Designing a nanobody against a Thermomonospora 4'-phosphopantetheinyl transferase

How does a binder cover exposed hydrophobic side chains without stranding the polar groups among them? That is the problem posed by this site on the 4'-phosphopantetheinyl transferase from Thermomonospora, where β-strands and neighboring loops display tryptophans and aliphatic residues alongside charges. All structures and effects on binding described here come from computation and have not been tested by experiment.

Target sequence: MSAADGARFTDSGGVDLADALRLGRAAERTGPAVLARALTERELCECRLAGDRFITEAAIRFSIKESVVKALGGLPPGGRLRDIEVGPAAGDALHRRVRLHGPVRERAAARSGEELRAGAAEWAPGLVLGWAIGTTGRS

Starting nanobody: QVQLQESGGGLVQPGGSLRLSCAASGSSVSSLFLGWYRQAPGKQRELVAAIDTNGRTNYADSVKGRFTISRDNAKNTVYLQMNSLKPEDTAVYYCTAIDPYEYTRYWGQGTQVTVSS

A model of the two together, with the target as the first chain:
């Protein structure tokens, strides 16, 4: 591992594959309420604005949330997936901003100097690869 | 930054086997999300196999049980072992990598696999 690689991945990371087709079928059976337990109102609004890509945008967010959970070693007591808020694509289609709330924010802060960076890509039709990586405050 | 060089393609009879190699430089394969895609004439590029930084794999349904992706961190190389090849596997096969720190996807130049009698 080069010195640059060591600086990038020294503490934590998580990766998740999300099945957008399976998620879409679940949402069709029960309506968007199944998504509301995991998504904030801002996230739901952003998914709705995506039109035909609603389920894909939801799957991206689920994949990143699961990746953050893995990077943090699980959800803390009282933590919810809604506490991991994933933003829309920011110029670079693969990068996604993450904002942490509540007990999840506290767990991340306790891991000292960790800054979470997240991304996602459509890995295959109906399959989203999401990731979250922690950095130790290195630039 | 990351450079990918494929090799091992060629002509093979139906039922035969080939092993594709993709040598990476500019970053360690242990730090990258890696995969193989293929593109047949007149068709869109499609995922064949992928391996994440933890070694977890994913395969297209059309190749499950016949193809195996693997990597060798010491050689900085990712492989695609292709067994029981069929004419529909004929395509240009591309190695791809995602660098999660740079939010960048890289592609190799491709290697032709032709399955024909």

Residues are numbered sequentially along each chain, not by an antibody scheme. CDR1, CDR2 and CDR3 are the nanobody's variable loops.

At the start, binder Phe33 lies against target Val15, Leu129 and Trp131, while binder Tyr37, Leu47, Ala50, Ile98 and Arg105 gather around target Trp123. In CDR3, Pro100 hydrogen-bonds through its backbone to target Trp131, and Asp99 and Glu102 form salt bridges with target Arg8. Each variant is built on and compared with the baseline, the best design so far. Substitutions always refer to the binder.

1. Tyr103→Trp, in CDR3, is predicted to be harmful. The tyrosine rests against target Leu94, His95 and Trp131 and hydrogen-bonds to target Arg117. With tryptophan, the model cannot place the binder reliably. The larger indole may fit poorly between these loop and strand residues, and Tyr103 stays.

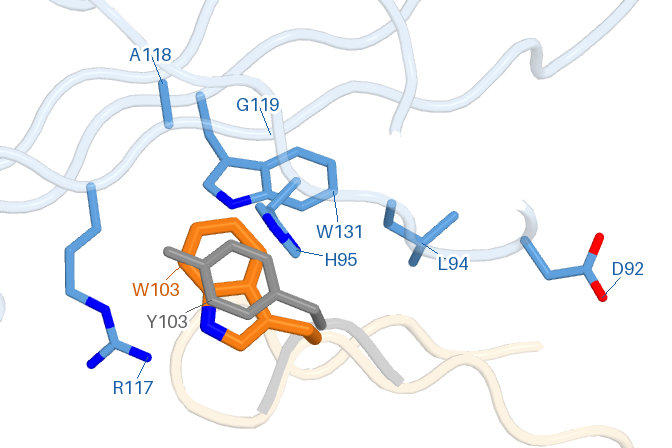
Tyr103→Trp near target Leu94, His95, Arg117 and Trp131, with the old side chain gray, the new one orange and target residues blue. Here and below, any dashes link polar atoms that lie close in one sampled model; the discussion ignores those that don't recur across predictions.

2. With Asp52→Asn, in CDR2, the modelled interface improves. Aspartate sits against target Val15, whereas asparagine only grazes it, so added contact here is not the explanation. A neutral amide is plausibly easier than a carboxylate to keep beside a hydrophobic patch. Asn52 enters the baseline.

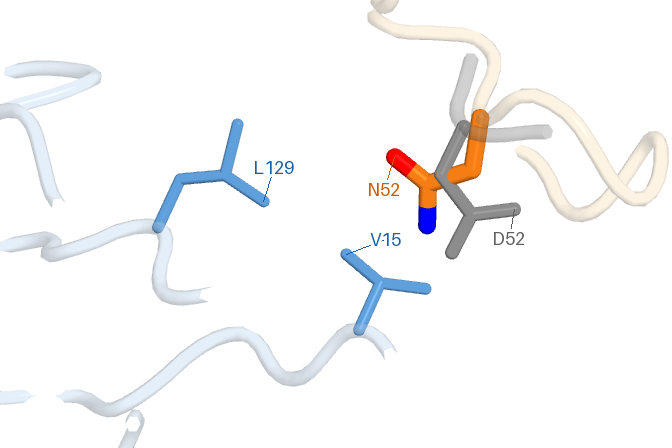
Asp52→Asn with target Val15 and Leu129.

3. Ala50→Arg, in CDR2, is predicted to be severely damaging. The alanine methyl group lies against target Trp123, and the arginine variant has no dependable binding arrangement. Arginine can stack on tryptophan, but this spot probably lacks room for a long, charged side chain.

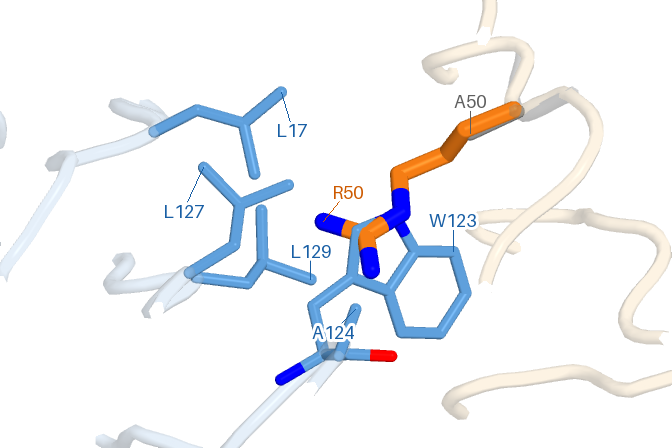
Ala50→Arg, overlaid on the baseline pose, near target Trp123, Leu127 and Leu129.

4. Ile98→Met, in CDR3, makes the design far less likely to bind, by the model. Isoleucine touches both target Trp123 and Trp131, while methionine leaves the docking uncertain. Both residues are hydrophobic, which suggests that the compact, branched shape of isoleucine matters.

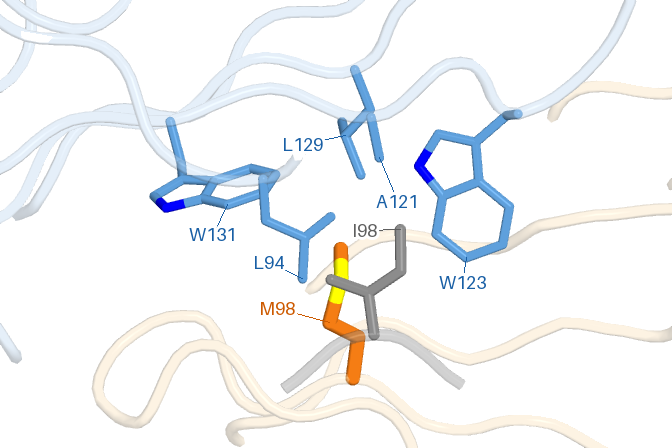
Ile98→Met near target Trp123, Leu129 and Trp131.

5. Arg105→Asn, in CDR3, is predicted to be strongly deleterious. In the baseline, arginine lies along target Trp123 and hydrogen-bonds to the backbone of target Glu122. No trustworthy complex emerges with asparagine, which is presumably too short to do both jobs.

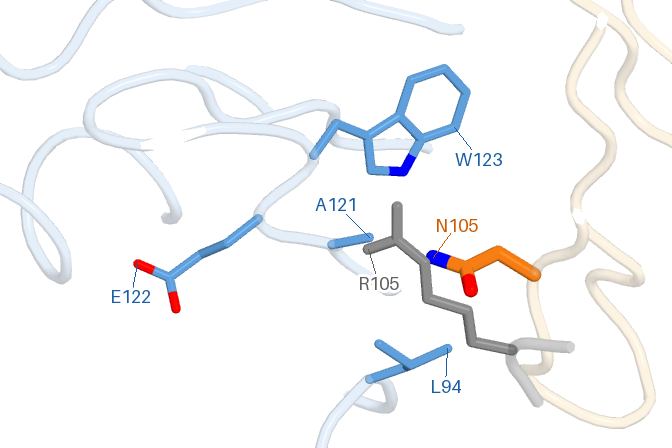
Arg105→Asn near target Glu122 and Trp123.

6. Phe33→Tyr in CDR1, with Tyr103→His and Arg105→Leu in CDR3, is predicted to be very harmful. Phe33 covers target Val15, Trp123, Leu129 and Trp131, Tyr103 occupies the surface around target Leu94 and Gly119, and Arg105 bonds to the target backbone. The variant's placement is unresolved. Leucine cannot supply arginine's hydrogen bond, but the three effects cannot be separated.

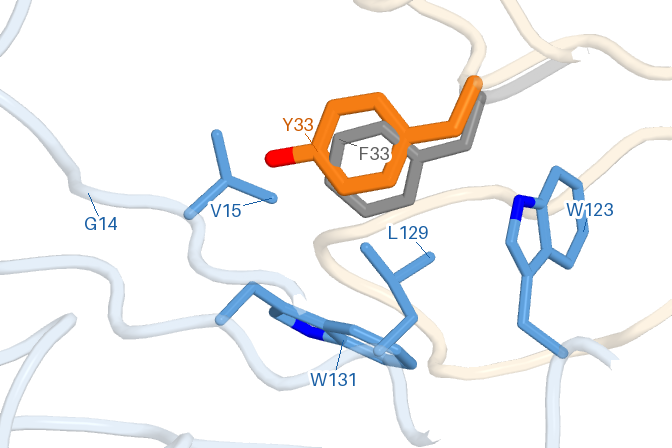
Phe33→Tyr, overlaid on the baseline pose, near target Val15, Trp123, Leu129 and Trp131.

7. When Phe33→Trp in CDR1, Ala50→Val in CDR2 and Tyr101→Ile in CDR3 are combined, the modelled interface deteriorates sharply. The first two enlarge side chains next to target Trp123, and the third removes a ring from target Ile133. Crowding is one possible cause, though without a credible structure no single substitution can be blamed.

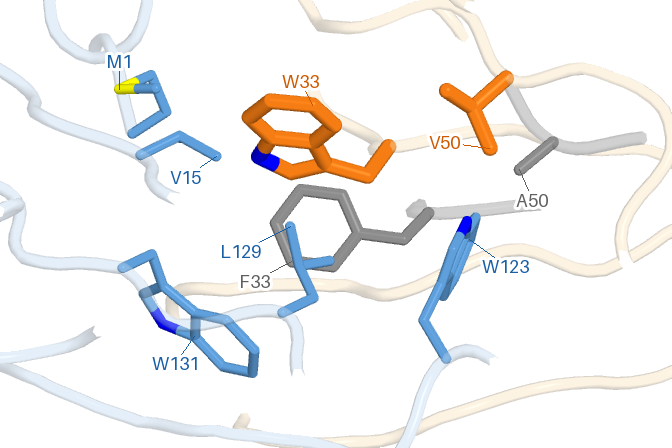
Phe33→Trp and Ala50→Val near target Val15, Trp123, Leu129 and Trp131.

8. Tyr103→Pro, in CDR3, is predicted to be highly damaging. The tyrosine spans target Leu94, His95, Ala118, Gly119 and Trp131, and the model finds no convincing fit for the proline variant. Proline removes the aromatic face and the backbone NH while restricting the loop, any of which could contribute.

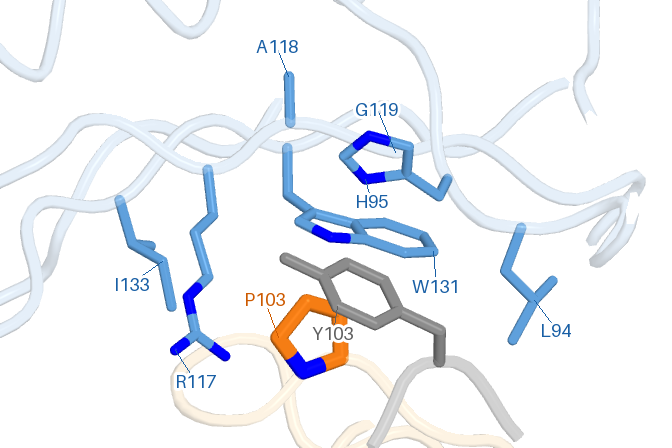
Tyr103→Pro near target Leu94, His95, Gly119 and Trp131.

9. Tyr103→Phe, in CDR3, makes the design much more likely to bind, by the model. Phenylalanine keeps the tyrosine's contacts, adds packing against target Arg117 and Ile133, and forms a main-chain hydrogen bond with target Leu94. Binder Ile98 now reaches Leu94 too. Without a hydroxyl to accommodate, the ring apparently seats more fully. Phe103 joins Asn52 in the baseline.

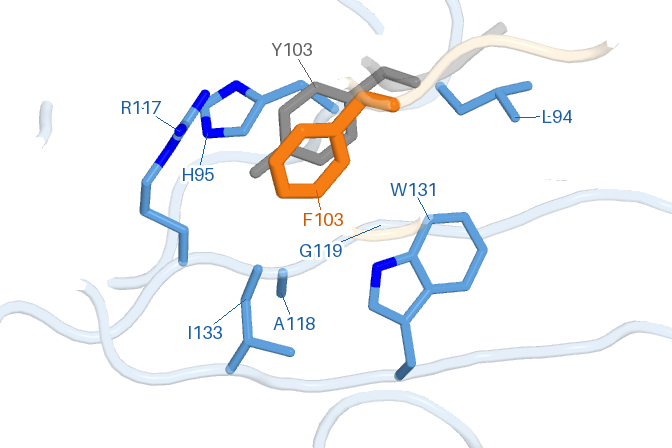
Tyr103→Phe among target Leu94, His95, Arg117, Trp131 and Ile133.

10. Asn52→Asp in CDR2, together with Tyr101→Leu and Thr104→Val in CDR3, is predicted to be deleterious. Asp52 loses asparagine's faint contact with target Val15 and Leu129. Leu101 keeps target Ile133 but gives up Arg138, and position 104 still only skims target Leu94. Binder Pro100 gains target Phe9, while Ile98 loses Leu94. The result agrees with the earlier preference for Asn52, without isolating it.

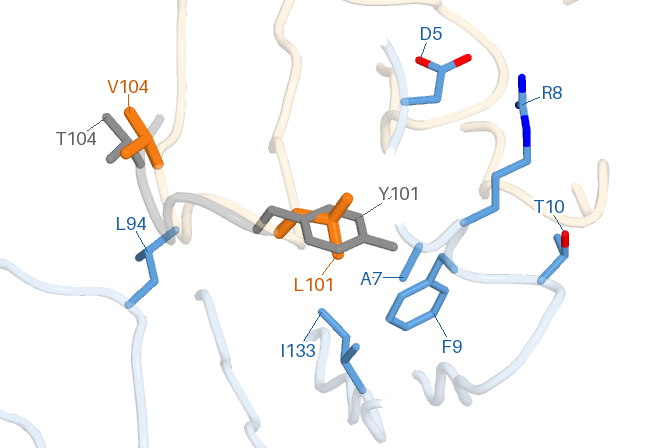
Tyr101→Leu and Thr104→Val near target Arg8, Phe9, Leu94 and Ile133.

11. With Leu34→Val in CDR1, Thr53→Tyr in CDR2 and Phe103→Leu in CDR3, the modelled interface deteriorates greatly. Position 34 remains marginal, and Tyr53 gains packing on target Phe9 and Val15. Leu103 retains target Leu94, His95 and Trp131, but loses Arg117 through Gly119, Ile133 and the main-chain hydrogen bond. The missing ring is a reasonable suspect, although it is not tested alone.

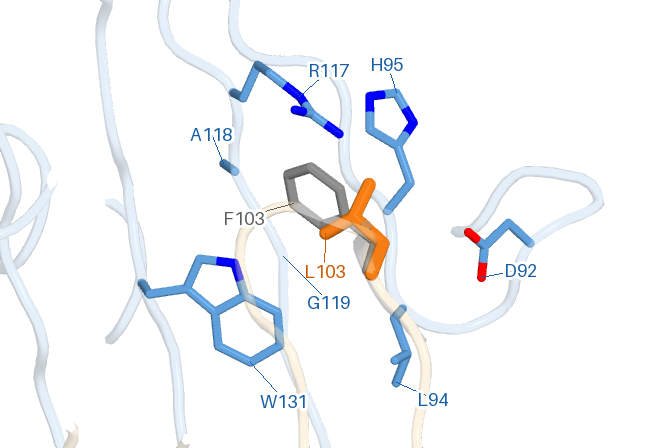
Phe103→Leu near target Leu94, His95, Arg117 and Trp131.

12. Arg105→Glu, in CDR3, is predicted to be harmful. Arginine lies against target Trp123, whereas glutamate leaves that ring and merely brushes target Leu94. Binder Phe33 picks up contact with Trp123, evidently without compensating. As with asparagine, a shorter side chain lacking positive charge seems a poor partner for the indole, and nearby target Glu122 may also repel it.

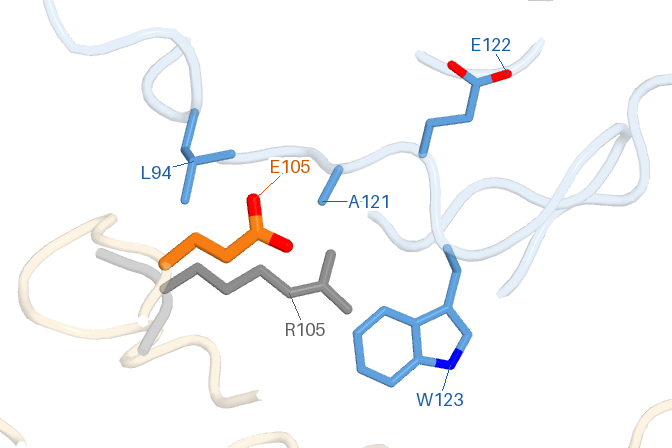
Arg105→Glu near target Leu94, Glu122 and Trp123.

13. Tyr101→Phe, in CDR3, is predicted to be neutral. The ring stays on target Ile133 and trades target Arg138 for Ala7, while binder Thr96 gains contact with target Trp123. The hydroxyl appears to matter little here, unlike at position 103. With no clear gain, the baseline keeps Tyr101.

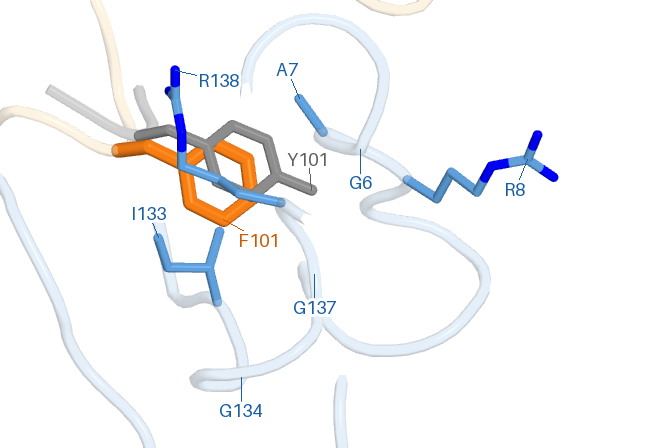
Tyr101→Phe near target Ala7, Ile133 and Arg138.

14. Pro100→Phe, Phe103→Tyr and Thr104→Ile, all in CDR3, leave the design far less likely to bind, by the model. Phe100 keeps the backbone bond to target Trp131 and reaches target Val15 and Leu129, but binder Phe33 loses Trp131 and binder Ala50 loses target Trp123. Tyr103 hydrogen-bonds to target Arg117 while giving up the main-chain bond to Leu94, and Ile104 remains peripheral. The new ring at 100 may disturb its neighbors, and restoring Tyr103 reverses a favorable substitution.

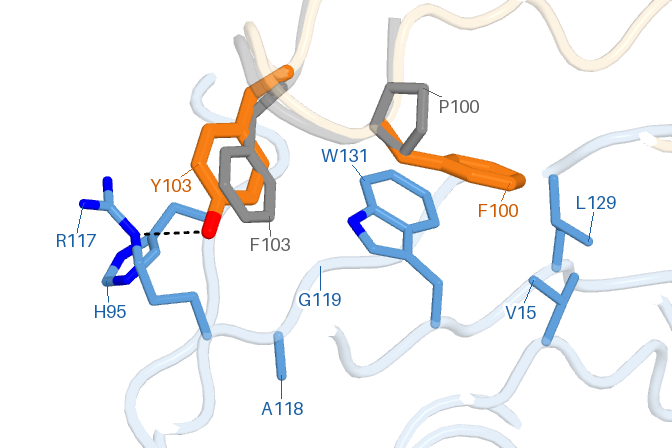
Phe103→Tyr and Pro100→Phe near target Val15, Arg117, Leu129 and Trp131.

15. Phe33→His in CDR1, with Tyr101→Trp and Thr104→Lys in CDR3, is predicted to be advantageous. His33 keeps target Val15, Leu129 and Trp131 and also touches Trp123. Trp101 holds target Ile133 and exchanges Arg138 for Arg8 and Thr135. Lys104, like threonine, hardly meets target Leu94, and binder Ile98 loses that residue. Broader coverage by the rings may explain the gain, but the credit cannot be divided. All three substitutions enter the baseline.

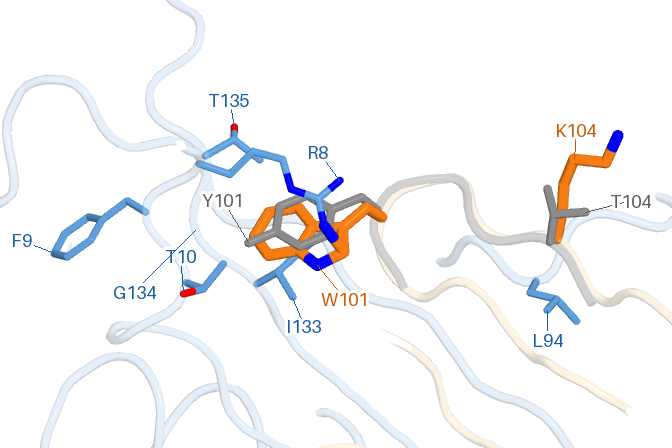
Tyr101→Trp and Thr104→Lys near target Arg8, Leu94, Ile133 and Thr135.

16. Gly35→Pro in CDR1, Asn54→Arg in CDR2 and Phe103→Leu in CDR3 are together predicted to be severely deleterious. The binder shifts on the target. Leu103 keeps only target Trp131, and binder His33 leaves target Val15, Leu129 and Trp131. Position 35 moves from grazing target Trp123 to grazing Glu122, and Arg54 finds no lasting partner. Proline may distort the backbone, and leucine again covers less than phenylalanine.

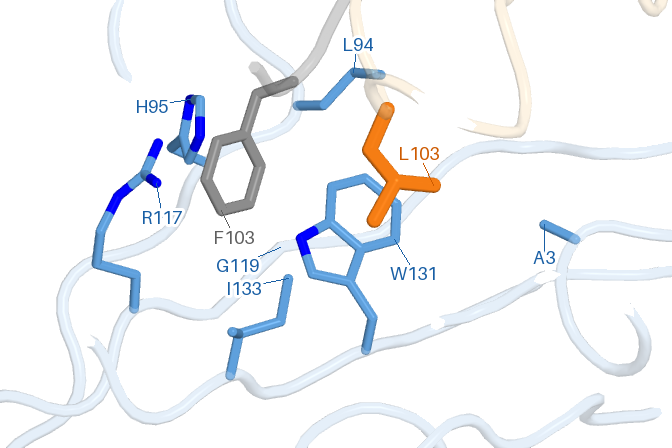
Phe103→Leu near target Leu94, His95, Arg117 and Trp131.

17. With Leu34→Arg and Gly35→Ala in CDR1 and Asn52→Gln in CDR2, the modelled interface deteriorates badly. All three original residues touch the target only lightly, around Trp123, yet the variant cannot be docked with confidence, so the contacts explain little. Position 34 usually points into a nanobody's core, where arginine could disrupt the fold.

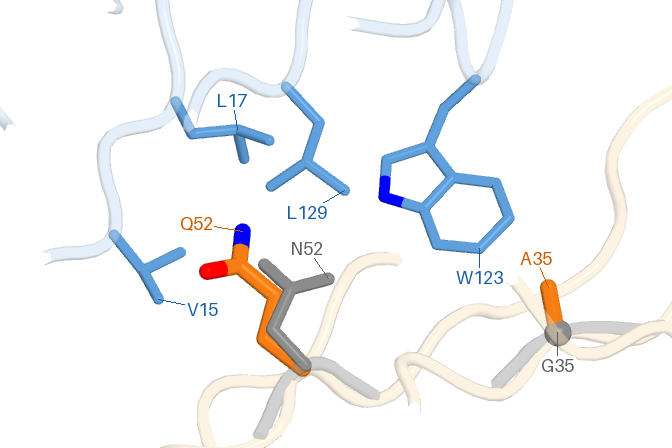
Asn52→Gln and Gly35→Ala, overlaid on the baseline pose, near target Val15, Leu17, Trp123 and Leu129.

18. His33→Gln in CDR1, Ala50→Leu in CDR2 and Phe103→Glu in CDR3 are predicted to be very damaging in combination. They remove both rings from target Trp131, add bulk beside target Trp123 and put a charge where phenylalanine packed. Each is a plausible liability, and the model settles on no reliable complex that could distinguish them.

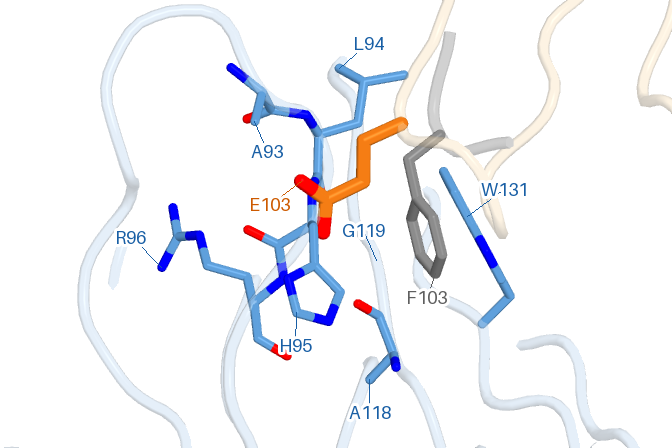
Phe103→Glu, overlaid on the baseline pose, near target Leu94, His95, Gly119 and Trp131.

The best design overall is variant 15, which carries Phe33→His, Asp52→Asn, Tyr101→Trp, Tyr103→Phe and Thr104→Lys. Its interface is modelled with confidence, and it is predicted to be far more likely to bind than the starting nanobody.

Final nanobody: QVQLQESGGGLVQPGGSLRLSCAASGSSVSSLHLGWYRQAPGKQRELVAAINTNGRTNYADSVKGRFTISRDNAKNTVYLQMNSLKPEDTAVYYCTAIDPWEFKRYWGQGTQVTVSS

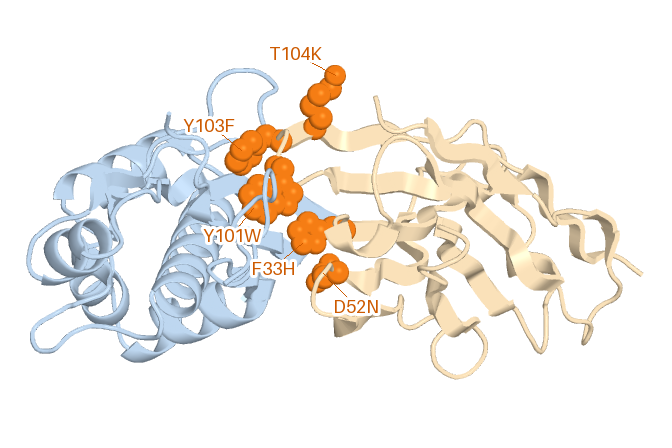
The whole final complex, with the target pale blue, the binder pale orange and the side chains that differ from the start as orange spheres.

The predictions favor a binder that fits closely around target Trp123 and Trp131. Branched Ile98 and a compact ring at binder position 33 touch both, with histidine supported only as part of a combination. Small Ala50 and framework Tyr37 and Leu47 surround Trp123, while Tyr37, Pro100 and long, cationic Arg105 provide hydrogen bonds to the target strands.

The clearest preference is phenylalanine at binder position 103, against target Leu94, His95, Arg117 through Gly119 and Trp131. Position 101, over target Ile133, accepts several aromatic rings, and position 52 favors neutral asparagine over aspartate. The starting salt bridges to target Arg8 are absent from the final model, so they appear dispensable.

The predictions argue against bulk at position 50, methionine at 98, shorter replacements for Arg105 and any of the tested alternatives to Phe103. At this site they favor side chains of matching shape, and hydrophobicity alone is not enough.